# Fitting a nanobody to the helical face of Doc toxin

This site on Doc, the death on curing toxin from Pseudomonadota, posed a mixed chemical problem. Its helices displayed hydrophobic side chains among acidic and polar ones, so a binder had to cover a greasy surface without burying unpaired charges. Nothing here was measured: the structures were predicted, and every judgement about binding was inferred from them.

Doc sequence: MKNYGVRLTIEVEHDLIDLFEYIARKDSVENANYVLDKLNTLILSLEQQPERGRYLPELHKHGIKAYREVFFKPYRIIYEIIVNHVVILGCFDGRRDMKSLLERRMLR

Starting nanobody: QWQLVESGGGLVQAGGSLRLSCTASGFTSDPELFGWYRQTAGNEREWVAFIFYIGRMIYADSVEGRFTISRDNAKNTVYLQMNSLKPEDTAVYYCAARVRKTIFSLSFDYWGQGTPVTVSS

Computed backbone of the complex, before any changes:
């Protein structure tokens, strides 16, 4: 089974910090840590079988079949597979309108 | 040996200011995250402020607007400037650092011994 190197962008680090701060303020630091721990486990799991993630429907309808996602509901992990690496491109609360944000982030 | 050493704690009047310092030594690379926590007797440590390697700073609601975290990478030192202090800020303040290159959680690898702060009314 092929193992991929998982990499984060600086933008994803900001995404995770934003998420931590939001949950910590609205709920608790303990729940923020719980959610981030689950997201980190999910991100690392992409070392194996990253093709299991579906193509992003927001971009797929425009013919873009390069970006994939996996979930820890309601959170979405957006990534692409480049040779031997999985590059994490975004982590968002999927209840928000993500279309314009994803287009700016993915089409830079 | 990896060490975090806090200084600057003490007794201060309500409404006053105090600056805590935490110097990291023995680290071969810059910590990814520094944090300040505080603890009152009989309670769990509570988060006060974090500063990330990328320069992002976040604060607990109870201190936002009054406390400022900052870091000096050349000195491997993090600061907590505490203004408009209240008696409820009385606690032992702990510096914490994460040095590992993981982004999984905000758990800290290293903790200081703590520096007591007392705010008198």
């Amino acid at each position: 089974m092929k193992n991929y190197g998982v990499r984060l962008t600086i933008e994803v680090e900001h995404d995770l910090i934003d998420l931590f701060e939001y949950i910590a303020r609205k709920d608790s630091v303990e729940n923020a840590n719980y959610v981030l721990d689950k997201l980190n486990t999910l991100i690392l799991s992409l070392e194996q079988q990253p093709e299991r993630g579906r193509y992003l429907p927001e971009l797929h309808k425009h013919g873009i079949k390069a970006y994939r996602e996996v979930f820890f509901k309601p959170y979405r992990i957006i990534y692409e597979i480049i040779v031997n690496h999985v590059v994490i491109l975004g982590c968002f609360d999927g209840r928000r309108d993500m279309k314009s944000l994803l287009e700016r982030r993915m089409l830079r | 040996q990896w060490q975090l050493v806090e200084s600057g704690g003490g007794l201060v009047q309500a409404g006053g200011s105090l600056r805590l310092s935490c110097t990291a030594s023995g680290f071969t690379s810059d910590p990814e995250l520094f944090g300040w926590y505080r603890q009152t007797a009989g309670n769990e440590r509570e988060w006060v402020a974090f500063i990330f390697y990328i320069g992002r700073m976040i604060y607990a609601d109870s201190v936002e607007g009054r406390f400022t975290i900052s870091r000096d990478n050349a000195k491997n030192t993090v600061y907590l400037q505490m203004n408009s202090l209240k008696p409820e800020d009385t606690a032992v303040y702990y510096c914490a650092a994460r040095v590992r290159k993981t982004i999984f959680s905000l758990s800290f690898d290293y903790w200081g011994q703590g520096t007591p702060v007392t705010v008198s009314s």

Numbering runs sequentially along each chain, not by an antibody scheme. Target residues are labelled Doc, and all others belong to the nanobody.

Initially, W47, F50, F52, I54, I58 and L106 covered the area around Doc I17 and F20. R56 paired with Doc D18 and E21, and D61 and E64 with Doc R25. A script made each variant from the best design so far, called the template.

## Variant 1

R100K, T102R and F104L changed CDR3, where only F104 of the three had a steady contact, a backbone hydrogen bond to Doc N40. Predicted binding was about the same, so the template stayed. L104 lost that bond but lay against Doc E13 and L16, possibly an even trade. Neither K100 nor R102 found a lasting partner.

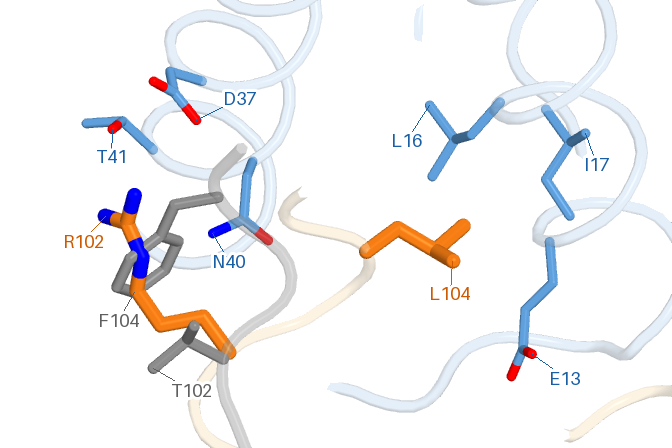
F104L and T102R near Doc E13, L16 and N40, with the old binder laid onto the new pose (old side chains gray, new ones orange, Doc blue). Throughout, dashed lines are the polar contacts of just the one model drawn; the text goes by what most predictions agree on, which may be fewer bonds.

## Variant 2

I103Y, L106V and S107R came next. I103 had rested on Doc L8 and L106 on Doc F20, while S107 had no steady partner. By the model, this variant was far more likely to bind, and it became the template.

Y103 lay against Doc N40. V106 kept Doc F20 and added a backbone hydrogen bond to Doc N33, while R107 met Doc N33 and formed a salt bridge with Doc D37. Arginine can reach a carboxylate that serine cannot, which plausibly helped anchor the loop, though no substitution was tested alone.

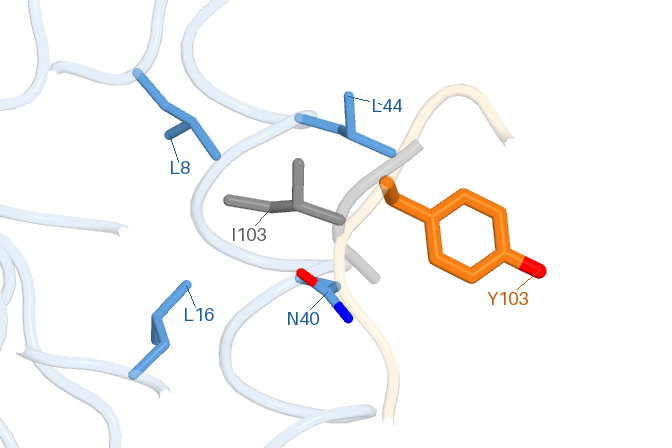
I103Y with Doc L8, L16, N40 and L44.

## Variant 3

I58Y, F104L and R107Y replaced the isoleucine on Doc F20 and E21, the phenylalanine now on Doc L16, I17 and L36, and the arginine paired with Doc D37. Together they were predicted to destabilize the complex greatly and were dropped. No reliable pose emerged, although tyrosine could not have supplied the arginine's charge.

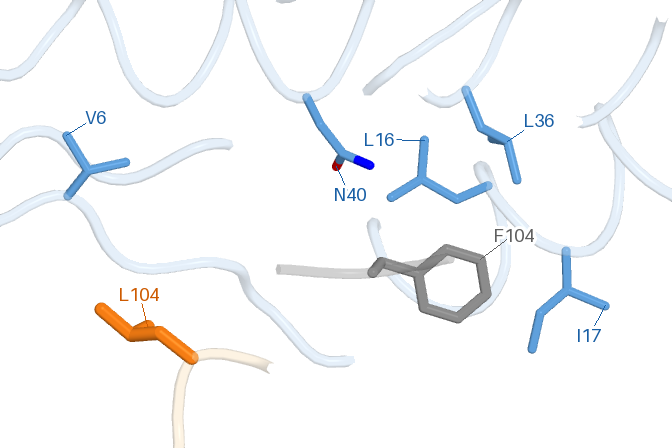
F104L near Doc L16, I17 and L36, with the variant laid onto the earlier pose.

## Variant 4

F50V, Y103Q and F104M exchanged aromatic rings that touched, respectively, Doc F20, Doc N40 and the patch around Doc L16. The model made binding less likely, and the template stayed. V50 lost Doc F20, Q103 only grazed Doc D37 and N40, and M104 kept just Doc L16 and I17. Smaller or more flexible side chains probably covered the surface less well.

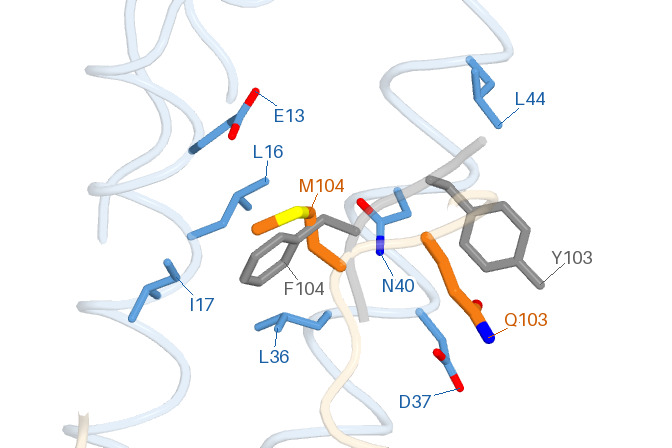
F104M and Y103Q near Doc L16, I17, D37 and N40.

## Variant 5

I54L, V106L and R107L altered I54, which sat on Doc E13, H14 and I17, and the CDR3 pair holding Doc F20, N33 and D37. Binding became far less likely in the model, so the set was discarded. The nanobody could not be placed with confidence, and losing the charge opposite Doc D37 was one possible cause.

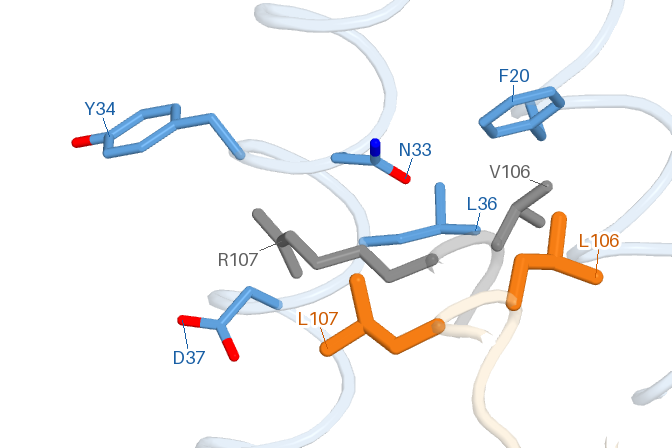
V106L and R107L near Doc F20, N33 and D37.

## Variant 6

R56K, Y103N and V106T changed the arginine spanning Doc H14, I17, D18 and E21, the tyrosine on Doc N40, and the valine on Doc F20 and N33. The prediction was a less stable complex, and none was kept. K56 preserved the salt bridges but lost Doc H14, while N103 and T106 retained their partners. I54 also left Doc E13, suggesting that preserving charge did not make up for thinner packing.

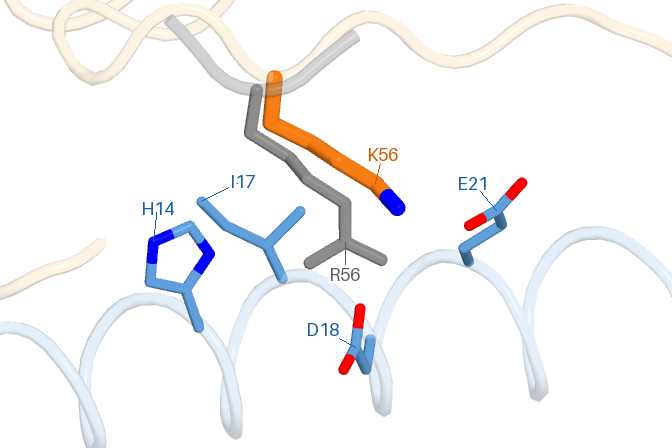
R56K with Doc H14, I17, D18 and E21.

## Variant 7

Y59W and R107N affected a backbone hydrogen bond to Doc R25 and the contacts with Doc N33 and D37, respectively. This variant was less likely to bind, by the model, and was set aside. W59 kept the backbone bond. N107 hydrogen-bonded to Doc N33 but offered no salt bridge, and F104 shifted from Doc I17 and L36 to Doc L8, perhaps because the loop had lost an anchor.

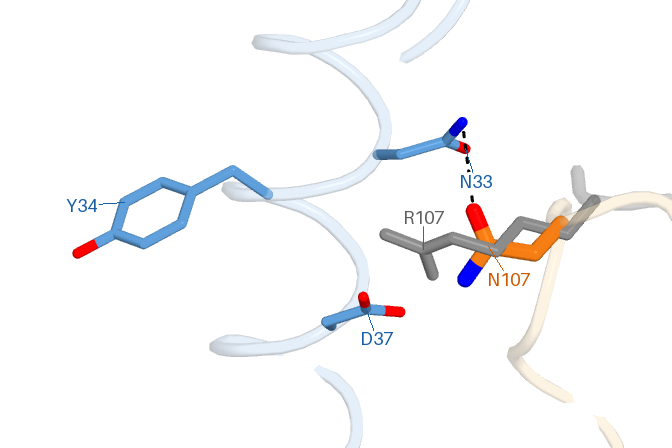
R107N with Doc N33, Y34 and D37.

## Variant 8

I58Y and Y59R changed CDR2 neighbours that had contacted Doc F20, E21 and R25. A large predicted destabilization ruled them out. Y58 kept Doc E21 but lost Doc F20, R59 only brushed Doc R25, and W47 and I54 lost contacts too. Extra bulk at 58, or a positive charge near Doc R25, may have displaced the loop.

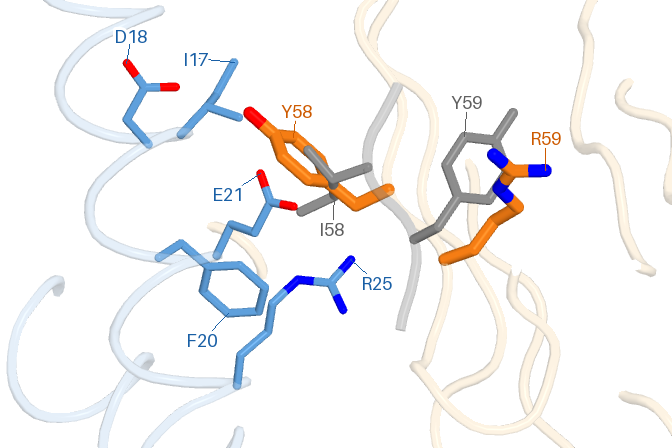
I58Y and Y59R near Doc F20, E21 and R25.

## Variant 9

F52W, V106D and R107H replaced the ring on Doc I17 and the residues engaging Doc F20, N33 and D37. The model rated binding far less likely, leaving the template in place. W52 reached Doc I17 and F20, but D106 and H107 had no steady partners. Aspartate probably suited the hydrophobic spot poorly, and histidine is shorter than arginine and mostly neutral.

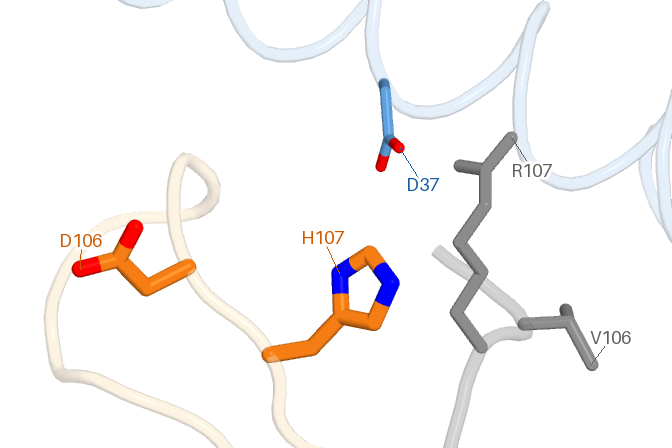
R107H and V106D with Doc D37, the old binder laid onto the new pose.

## Variant 10

F52H, R56H and V106L changed the contact with Doc I17, the salt bridges to Doc D18 and E21, and the valine on Doc F20. They were predicted to destabilize the complex severely and were not kept. Both histidines touched Doc I17, but the salt bridges vanished, as did the backbone bond from 106 to Doc N33. Leaving those acids unpaired was probably costly.

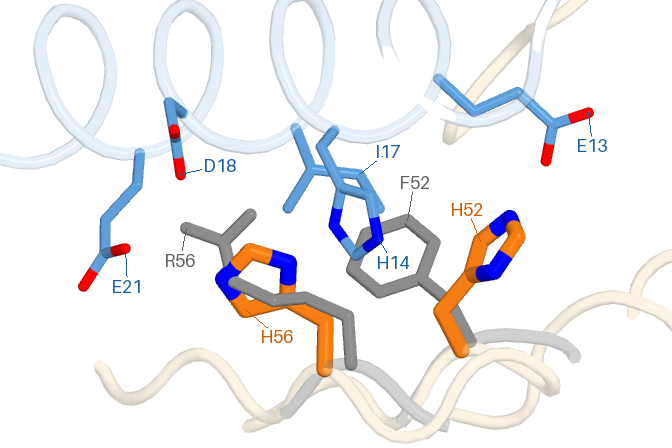
R56H and F52H near Doc I17, D18 and E21.

## Variant 11

Y103K, F104I and V106L altered CDR3 residues lying on Doc N40, the patch around Doc L16, and Doc F20. Modelled binding became less likely, and the template held. K103 gained a salt bridge to Doc D37 and L106 kept the valine's contacts, but I104 touched only Doc L16. The added charge pair apparently did not offset the lost contacts.

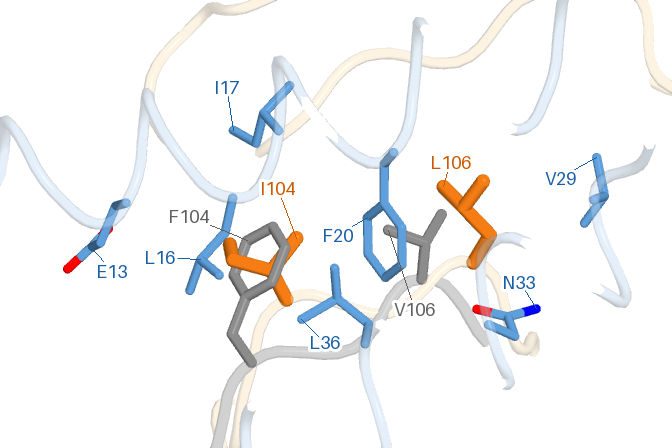
F104I and V106L near Doc L16, I17, F20 and N33.

## Variant 12

F50L, R56S and V106I changed residues on Doc F20 (50 and 106) and the partner of Doc D18 and E21. The variant was far less likely to bind, by the model, and went no further. There was no trustworthy pose to explain this, though serine lacks both the reach and the charge of arginine.

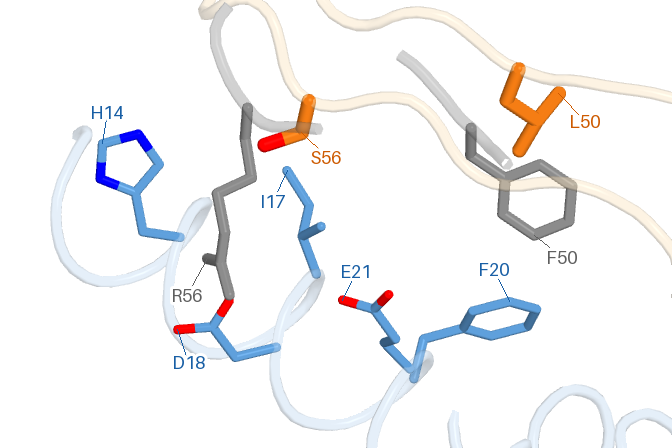
R56S and F50L near Doc D18, F20 and E21.

## Variant 13

I54V and F104Y shortened the residue on Doc E13, H14 and I17 and added a hydroxyl to the ring on Doc L16, I17 and L36. The pair was predicted to destabilize the complex and was dropped. V54 touched only Doc I10, while Y104 lay on Doc L8, E13 and L16. Both had left Doc I17, which may explain the decline.

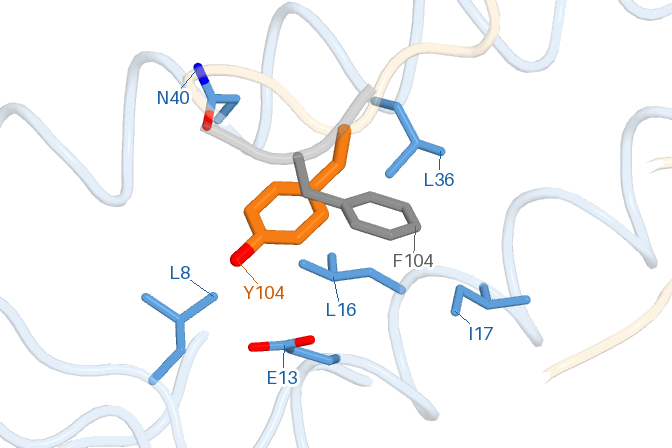
F104Y near Doc L8, E13, L16 and I17.

## Variant 14

I58F and Y59L replaced the residues contacting Doc F20, E21 and R25. The model judged binding less likely, so neither was adopted. F58 additionally reached Doc A24 and R25, and L59 kept the backbone bond. However, W47 lost Doc A24 and D61 stopped leaning on Doc R25, so the ring may have gained ground at its neighbours' expense.

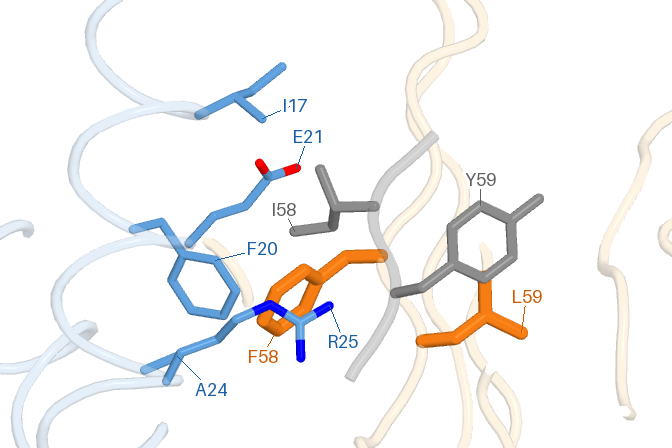
I58F and Y59L near Doc F20, E21, A24 and R25.

## Variant 15

T102R and F108M changed CDR3 residues with no steady hold on the target. They were predicted to stabilize the complex, and this variant became the template.

R102 formed a salt bridge with Doc E47, while M108 made no lasting contact. W47 gained Doc F20, although F104 lost Doc L36 and V106 lost its bond to Doc N33. The new charge pair was the likeliest benefit, but an indirect effect of M108 could not be excluded. R102 had found no partner in variant 1, so its reach probably depended on the surrounding loop.

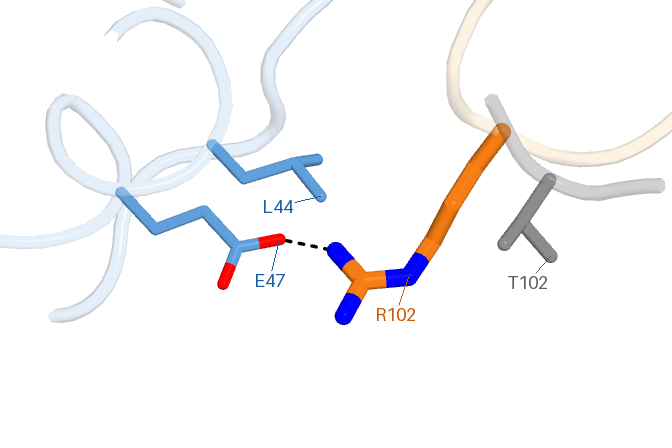
T102R with Doc L44 and E47.

## Variant 16

F52Y, F104S and R107L altered the ring on Doc I17, the ring on Doc L16 and I17, and the partner of Doc D37. The modelled chance of binding fell sharply, and the template stayed. No dependable pose was found. Removing a hydrophobic ring and a charge together may have left CDR3 too little to hold with.

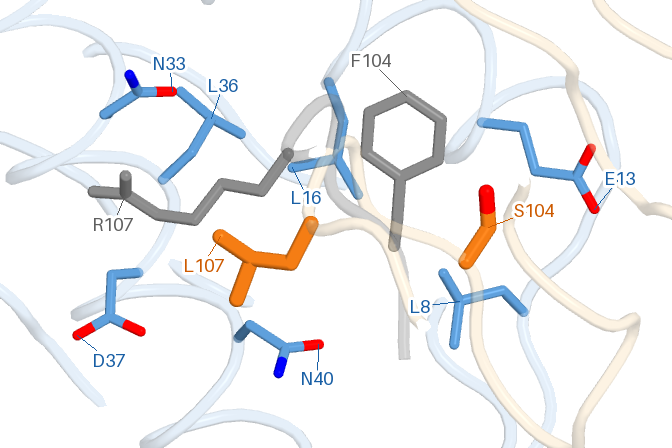
F104S and R107L near Doc L16, N33 and D37.

## Variant 17

F52P, F104L and S105G replaced the same rings and a serine that only skimmed Doc N40. The complex was predicted to be far less stable, and the set was rejected. The pose was too uncertain to read, but proline could have distorted CDR2 and glycine could have loosened CDR3.

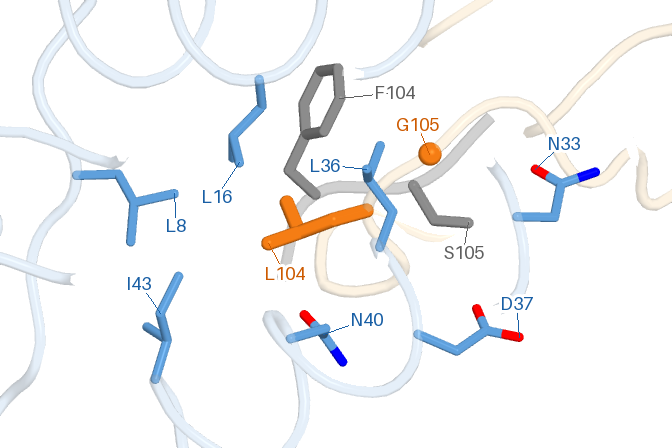
F104L and S105G near Doc L16, L36 and N40.

## Variant 18

S29G and F34Y, at CDR1 positions without steady contacts, accompanied F104Y at the ring on Doc L16 and I17. The variant was about as likely to bind, by the model, and was not adopted. CDR1 gained nothing at either position. Y104 lay on Doc L8, E13 and L16 and kept its backbone bond to Doc N40, while Y103 gained hydrogen bonds to Doc D37. This hinted that I54V had been the larger liability in variant 13, although the templates differed.

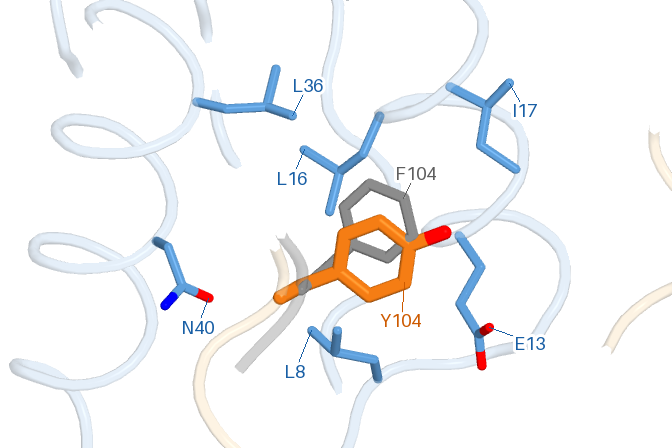
F104Y near Doc L8, E13, L16 and N40.

## Variant 19

S29R and D30P changed CDR1 residues that had no regular target partner. Predicted stability was essentially unchanged, and the template was retained. Neither new residue engaged Doc, presumably because this stretch lay too far from it.

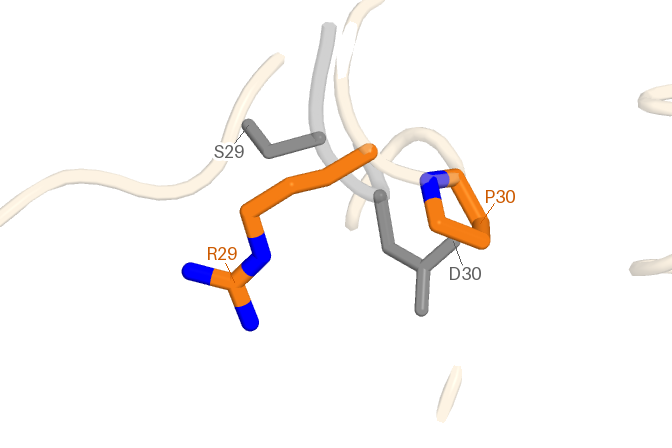
S29R and D30P, with no Doc residue close enough to draw.

## The resulting design

The best design was variant 15, which carried T102R, Y103 from I103Y, V106 from L106V, R107 from S107R, and F108M. By the model, it was far more likely to bind than the start, and its interface was predicted with confidence.

Final nanobody: QWQLVESGGGLVQAGGSLRLSCTASGFTSDPELFGWYRQTAGNEREWVAFIFYIGRMIYADSVEGRFTISRDNAKNTVYLQMNSLKPEDTAVYYCAARVRKRYFSVRMDYWGQGTPVTVSS

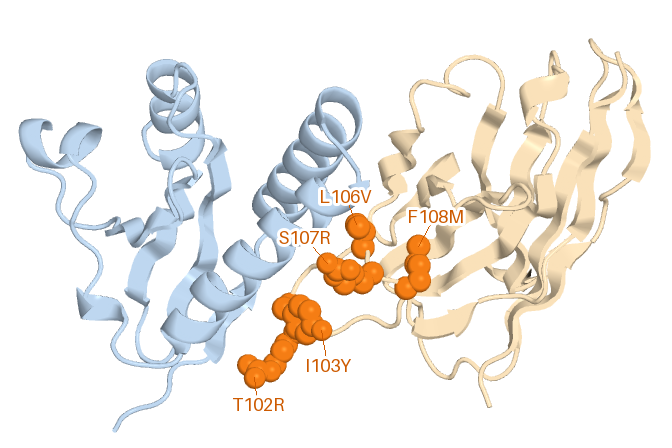
The whole final complex, with Doc pale blue, the nanobody pale orange and side chains that differ from the start as orange spheres.

## What Doc wants from a binder

The predictions favored hydrophobic cover for Doc L16, I17 and F20: aromatic rings at nanobody positions 47, 50, 52 and 104, isoleucine at 54 and 58, and a compact valine at 106. Y103 and the backbone of 104 held Doc N40.

Around that core, they favored long, positive side chains facing the acids: R56 at Doc D18 and E21, R100 at Doc E13, R102 at Doc E47 and R107 at Doc D37. D61 and E64 supplied the opposite charge for Doc R25.

Since substitutions always came in groups, the warnings rest on patterns. Every variant that replaced R56, R107, F50, F52 or I54, or put an aromatic ring at 58 or a polar residue at 106, was predicted to bind less well. Position 104 sometimes tolerated leucine or tyrosine, and the variants with CDR1 changes brought no predicted gain.